User: The target is a Tir chaperone protein (CesT) family protein from Succinivibrio.

Target sequence: MKSKEIIDKINELTGLELNLSNDGSVNFVYDERNVLLHFEEDLGICIIYVELTTLSPAAVSAVIPRLLEANFLFLQTNGGALSFQKDTRMVSLNFMVPCSEQTDSDGFIDILNRDLSTADEWTQKVKNMNDEIMSYRKKGTNQTNGISTGDTASQQQFSAYNFMNV

Starting binder: MSEEESLIKDPDTGVPMGAPVGSPPYVKYLRYRIKKEFERLLKVAEEEDKEEMRKRLEEMWNDPEELRELLYELRNRPSDEVIEYLLS

A model of the two together, with the target as the first chain:
Amino acid sequence: MKSKEIIDKINELTGLELNLSNDGSVNFVYDERNVLLHFEEDLGICIIYVELTTLSPAAVSAVIPRLLEANFLFLQTNGGALSFQKDTRMVSLNFMVPCSEQTDSDGFIDILNRDLSTADEWTQKVKNMNDEIMSYRKKGTNQTNGISTGDTASQQQFSAYNFMNV
Amino acid sequence: MSEEESLIKDPDTGVPMGAPVGSPPYVKYLRYRIKKEFERLLKVAEEEDKEEMRKRLEEMWNDPEELRELLYELRNRPSDEVIEYLLS
């Protein structure tokens, strides 16, 4: 089983004691965040799921369009798909990687490392998006009616929520 | 990007993911990552909160399990929620 061979190699390299569940999945922690590998043997693929960070409730509506824009042709994500789970507000990356009996296990590990690095970069990008939105919402909460009616800063605050500035 | 140091890359410290919590290499990893994330957190925090935030980090600095929990919060939660966690 290619999946077992890969898991054994991960255990050897990391000192972890990972075991595939009956459905072909395994969780482990990378840099204090969850990683899931799910092997679909019938399709010859592995789904690599990496959790990035949660969004503040007030930032969700402003960040989601930026995530969709980032998914364009998978160019900025190295083939991964940014996704959002509403119930937890978790942003994650999902990669679909070839994994059949023909797959070179060392080559799979190289892809896994690249995908984990991509996830680390996107964690910072998503956190920055969230912090920017939360900073502007805090300033908006402190505004008075007088500031809003006569102040160019009010227009700048709305403009800062515009995803075109990403 | 060094594959010899870890499948799970940690190019700055070289700590393998399976290292025991509380071991010197793992504590070095925790402190390194926390310092970087904490500096970012301070940039977005209210000025009046920063002194207490630093004090709380100093209280945790020699407790590997508290540092591990803090790093989880720093990695997985937005800055405003981590600040609330620290100040609680």

Advisor: The structures and changes in binding discussed here are all computed predictions, not measurements.

User: Would you expect S to V at position 6 to loosen this binder's hold on the target?

Advisor: No, the predicted hold is much tighter, and this variant becomes the current lead. S6, in the binder's first strand, only grazes target N113, whereas V6 rests against target V29. The binder shifts: its M17 leaves target Y30, while its L7 meets target L16 and F28 and forms a backbone hydrogen bond with V29. A compact, beta-branched valine may favor this strand pairing.

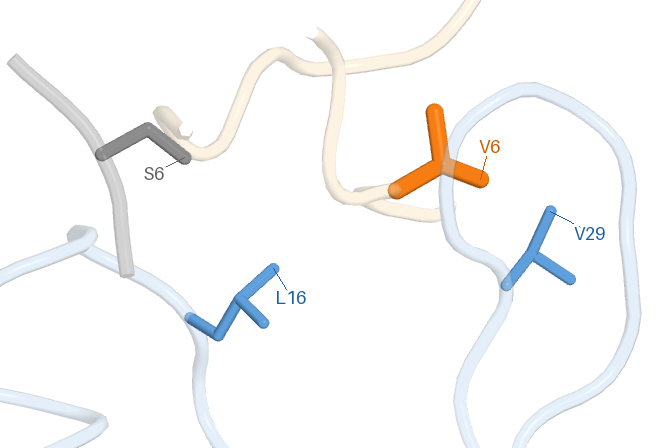
S to V at position 6, with the old binder laid onto the new pose, the old side chain gray, the new one orange, and target L16 and V29 blue. Only one of the repeated predictions is pictured each time, with dashes for its possible hydrogen bonds; a bond that most other predictions lack is treated as absent in the text.

User: I'm curious whether V to Y at position 6, with L to F at position 74, leaves the target bound more firmly than the current lead does.

Advisor: No, far less firmly in the prediction, so the lead stays. Y6 has no stable partner, and the binder shifts, undoing L7's contacts with target L16, F28 and V29. Position 74, in the third helix, keeps its backbone hydrogen bond to target K127. The bulky tyrosine seems the likelier cause, though the edits come together.

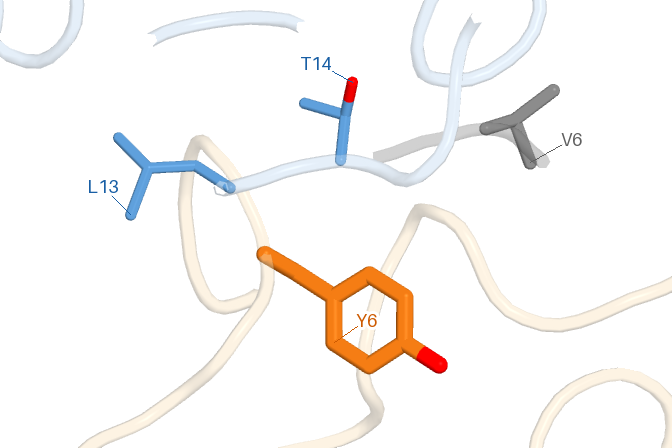
V to Y at position 6 near target T14 and L13, with the old binder laid onto the new pose.

User: Quick question: do R to W at position 40 and D to E at position 80 make it bind better?

Advisor: No, predicted binding stays about the same, and neither is kept. In the first helix, W40 trades arginine's contacts with target Q124 for a hydrogen bond to target D131. Either acid at position 80 hydrogen-bonds to target S56. Binder R75 also loses its salt bridge to target D120.

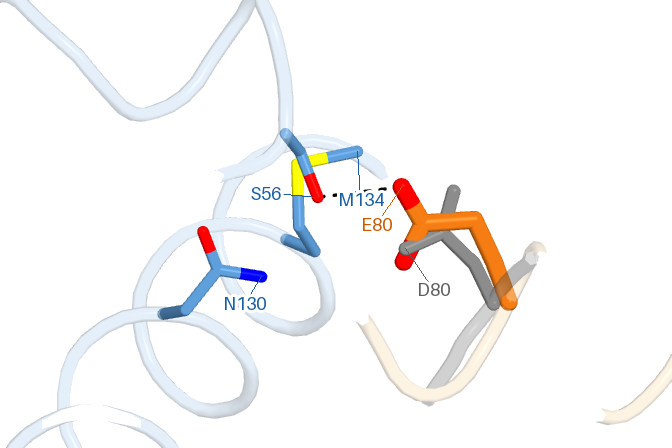
D to E at position 80, with target S56, N130 and M134.

User: What's the verdict on L to H at position 7 with R to A at position 77?

Advisor: Unfavorable, with weaker predicted binding, so both are dropped. H7 still touches target L16 and Y30, but loses T14, F28 and the backbone bond to V29 as the binder moves. A77 gives up a backbone hydrogen bond to target K127. Polar histidine may suit the largely hydrophobic patch poorly, but either edit could contribute.

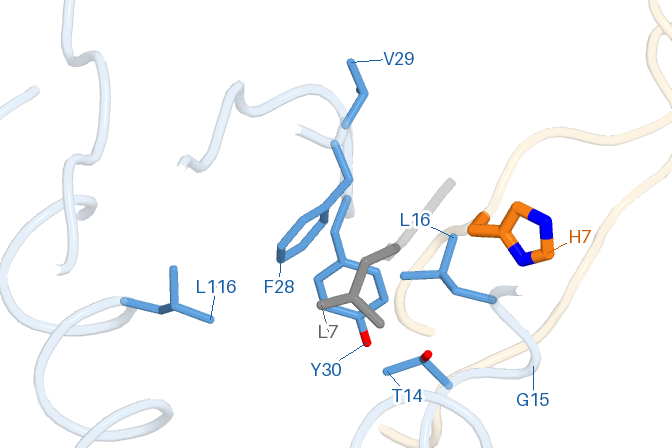
L to H at position 7, with target residues including L16, F28, V29 and Y30.

User: Would you expect E to M at position 46 to loosen the hold?

Advisor: No, the modelled hold is essentially unchanged, and the lead stands. The binder's loop residue E46 forms a salt bridge with target K138, which methionine only brushes. That charge pair appears to add little.

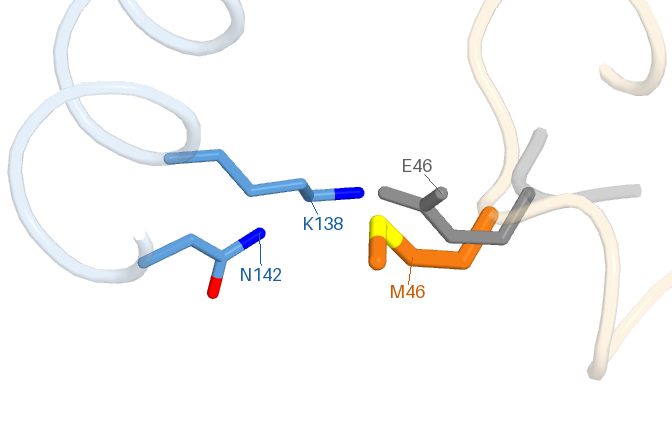
E to M at position 46, with target K138 and N142.

User: Do E to D at position 37 and D to E at position 80 leave the target more firmly bound than the current lead does?

Advisor: Yes, more firmly by prediction, and both enter the current lead. E37, in the first helix, hardly reaches target Q124, and the shorter D37 has no lasting contact. E80, in the fourth helix, keeps the hydrogen bond to target S56, while binder R75 loses its salt bridge to target D120. These contacts don't explain the gain.

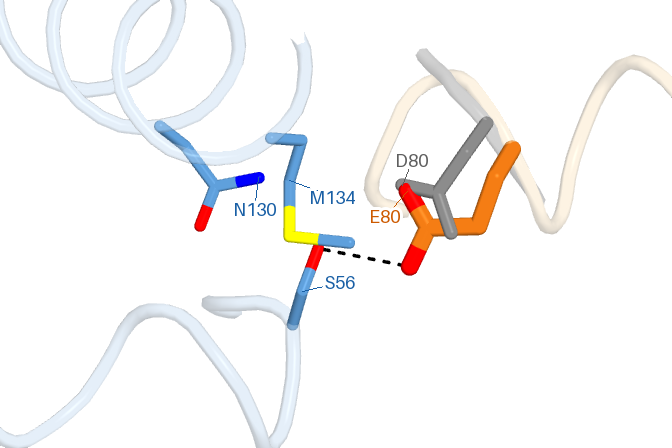
D to E at position 80, beside target S56, N130 and M134.

User: Do E to V at position 5 and E to K at position 52 improve binding?

Advisor: Yes, computed binding goes up, and both are carried forward. V5 sits against target G15 and L16, which glutamate only skimmed. Position 52, in the second helix, has no steady contact either way. Binder K9 gains target Y30, although binder V6, L7 and G18 lose contacts with target V29, L16 and T14, respectively. Nonpolar packing by V5 plausibly helps, but the altered charge could matter too.

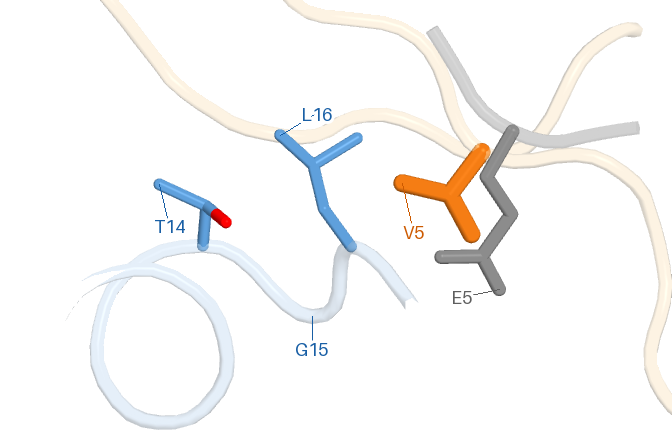
E to V at position 5, with target T14, G15 and L16.

User: What's the verdict on E to K at position 3 with L to F at position 74?

Advisor: Neutral: predicted binding is about the same, so neither is adopted. Position 3 has no stable target contact with either charge, and F74 preserves the backbone bond to target K127. This adds to the suspicion that Y6 caused the earlier loss when paired with F74.

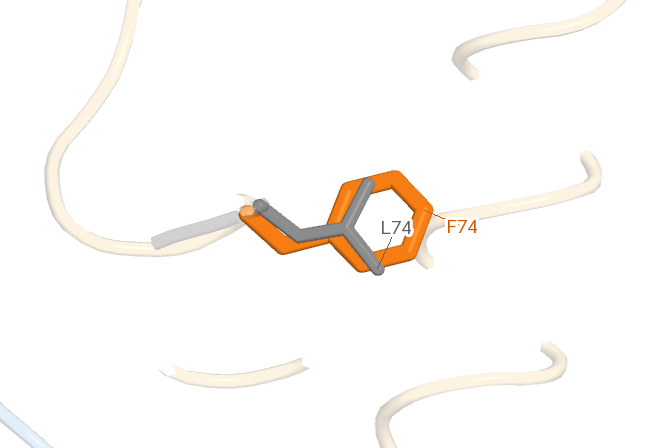
L to F at position 74, with no target residue close enough to draw.

User: Would you expect Y to E at position 26 and E to A at position 46 to loosen the hold?

Advisor: Yes, it is predicted to loosen, and the lead is retained. In the first helix, E26 loses tyrosine's hydrogen bond to target E32, and binder R68 loses its salt bridge to that residue. A46 lacks the bridge to target K138, but methionine lost that without penalty. Placing an acid near target E32 is therefore the more probable problem.

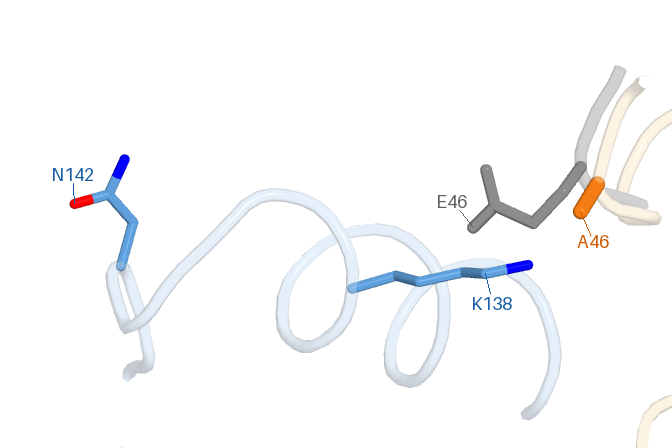
E to A at position 46, with target K138 and N142.

User: I wonder whether L to T at position 7 and E to Q at position 46 give a firmer grip than the current lead has.

Advisor: No, the expected grip is far weaker, and neither stays. T7 keeps the backbone bonds to target V29 and D31 and still touches Y30, but loses T14 and F28. Q46 only grazes target K138, as the tolerated methionine did. This suggests that strand pairing needs the support of leucine's larger hydrophobic side chain.

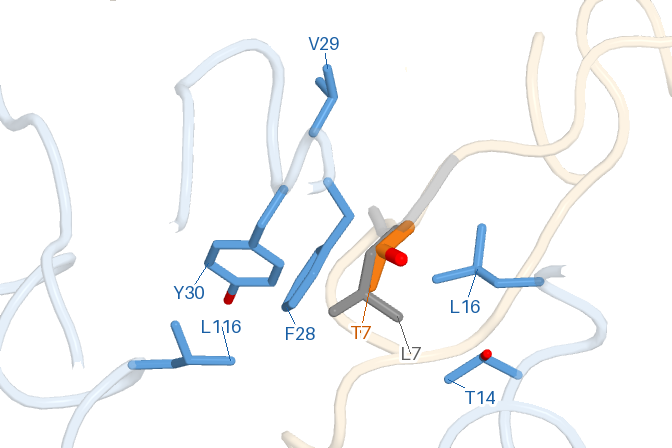
L to T at position 7, with target residues including T14, F28 and Y30.

User: Quick question: does K to F at position 9 make it bind better?

Advisor: No, predicted binding is much worse, so K9 remains. This first-strand lysine lies against target Y30 and forms a salt bridge with target D120. Phenylalanine scarcely reaches target Y30 and D31, and binder P16 also loses Y30. Lysine probably fits because it offers both a hydrocarbon stem for the ring and a positive tip for the acid.

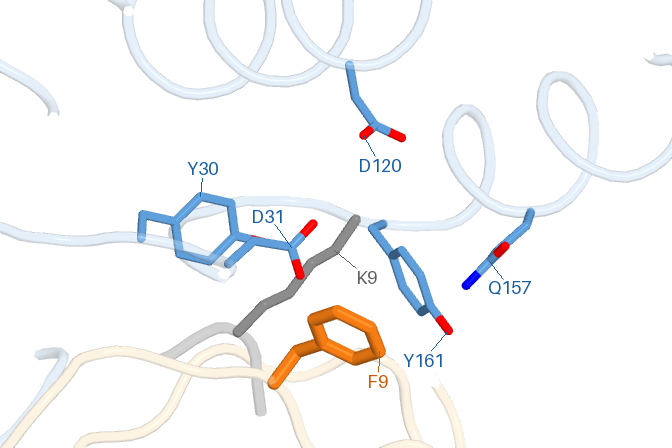
K to F at position 9, with target residues including Y30, D31 and D120.

User: What's the verdict on P to S at position 78?

Advisor: Unfavorable, with far weaker computed binding, so proline stays. From the loop before the binder's fourth helix, P78 nestles against target T54, L55 and S56. Serine retains only S56. The ring likely supplies both packing surface and loop rigidity.

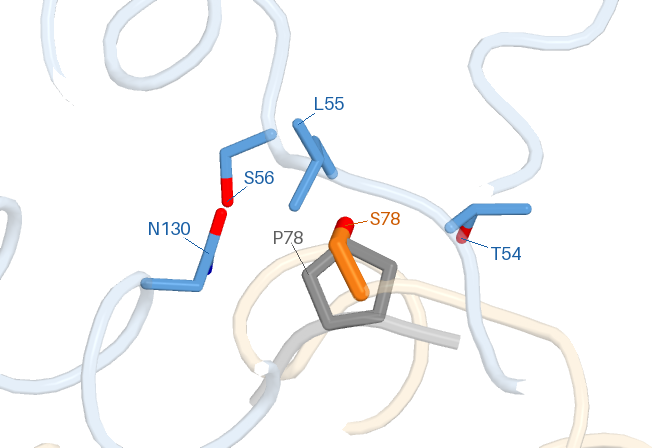
P to S at position 78, with target T54, L55, S56 and N130.

User: Would you expect N to G at position 76 and E to D at position 80 to loosen the hold?

Advisor: Yes, the modelled hold loosens, and the lead is unchanged. G76, in the third helix, keeps the backbone bonds to target T54 but loses asparagine's side-chain hydrogen bond to the backbone of target E32. D80 still bonds to target S56. The missing bond or glycine's flexibility may be responsible, although the shorter acid could share the blame.

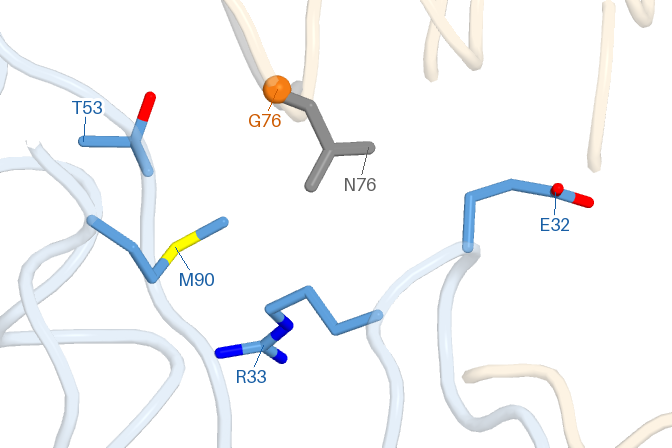
N to G at position 76, with target E32, R33, T53 and M90.

User: I'm curious whether Y to R at position 29 holds the target more firmly than the current lead does.

Advisor: No, far less firmly in the prediction, so it is dropped. Y29, in the first helix, both leans on and hydrogen-bonds to target D31. Arginine forms salt bridges with target D31 and E32, but the binder shifts and its L7 loses the backbone bonds to target V29 and D31. The new charge pairs apparently cannot make up for the disrupted strand pairing.

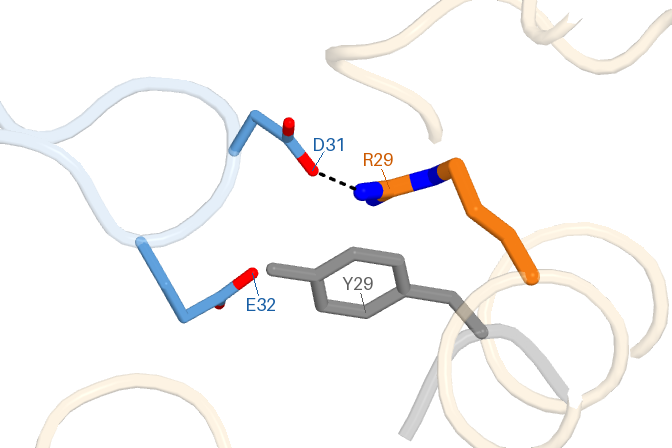
Y to R at position 29, with target D31 and E32.

User: Do V to N at position 6 and E to V at position 80 improve binding?

Advisor: No, predicted binding falls sharply, and neither is kept. V80 loses the hydrogen bond to target S56, and in the shifted complex binder K9 leaves target Y30. N6 actually touches target V29 more than the current lead's valine does, so that contact alone seems insufficient. Asparagine's weaker strand preference or the lost bond at position 80 could explain the drop.

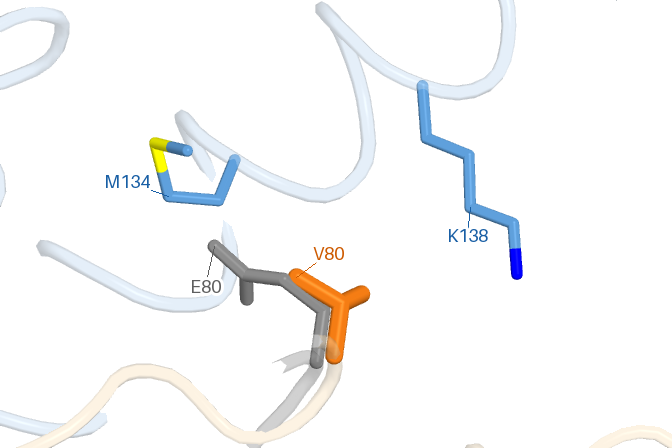
E to V at position 80 near target M134 and K138, with the old binder laid onto the new pose.

User: What's the verdict on L to V at position 7 with G to E at position 18?

Advisor: Unfavorable, with much weaker expected binding, so the lead stands. V7 touches target T14 and Y30 but loses F28 and the backbone bonds to V29 and D31. Position 18, in the second strand, goes from grazing target T14 to grazing G15. Valine may be too short here, though replacing glycine could also strain the backbone.

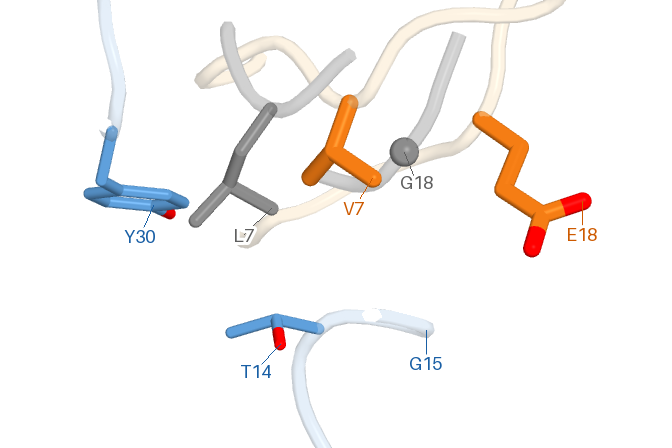
L to V at position 7 and G to E at position 18 near target T14, G15 and Y30, with the old binder laid onto the new pose.

User: Which design comes out best, and what does this target want from a binder?

Advisor: The best is predicted to bind far better than the start, with a confidently modelled interface. It carries E to V at position 5, S to V at position 6, E to D at position 37, E to K at position 52 and D to E at position 80.

Final binder: MSEEVVLIKDPDTGVPMGAPVGSPPYVKYLRYRIKKDFERLLKVAEEEDKEKMRKRLEEMWNDPEELRELLYELRNRPSEEVIEYLLS

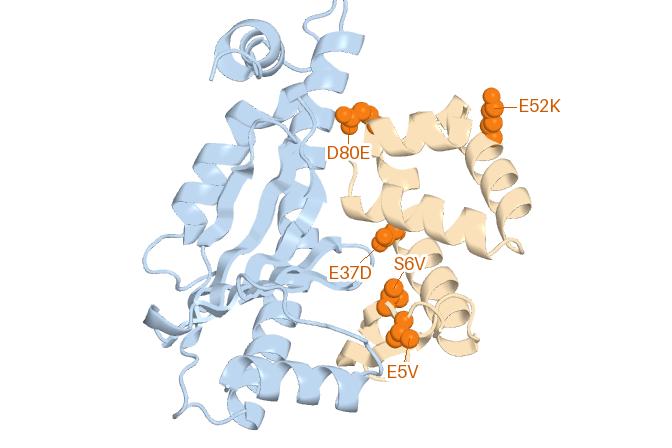
The whole final complex, with the target pale blue, the binder pale orange and side chains that differ from the start as orange spheres.

The predictions favor a first strand that pairs with the backbone of target V29 and D31. Valine at binder position 6 is the only gain isolated to one edit, while V5 plausibly helps against target G15 and L16. Position 7 appears to need leucine's hydrophobic reach to target F28, and position 9 a long, positive side chain spanning target Y30 and D120.

Further along the binder, they favor tyrosines at 26 and 29 bonding to target E32 and D31, asparagine at 76 reaching the target backbone, proline at 78 against target T54 through S56, and probably glutamate at 80. The evidence for 7, 26, 76 and 80 comes from paired edits. Positions 3, 46 and 74 look more tolerant.

The predictions argue against bulky or polar residues at binder position 6, smaller or polar ones at 7, phenylalanine at 9, an acid at 26, serine at 78, and new salt bridges that come at the cost of the strand pairing.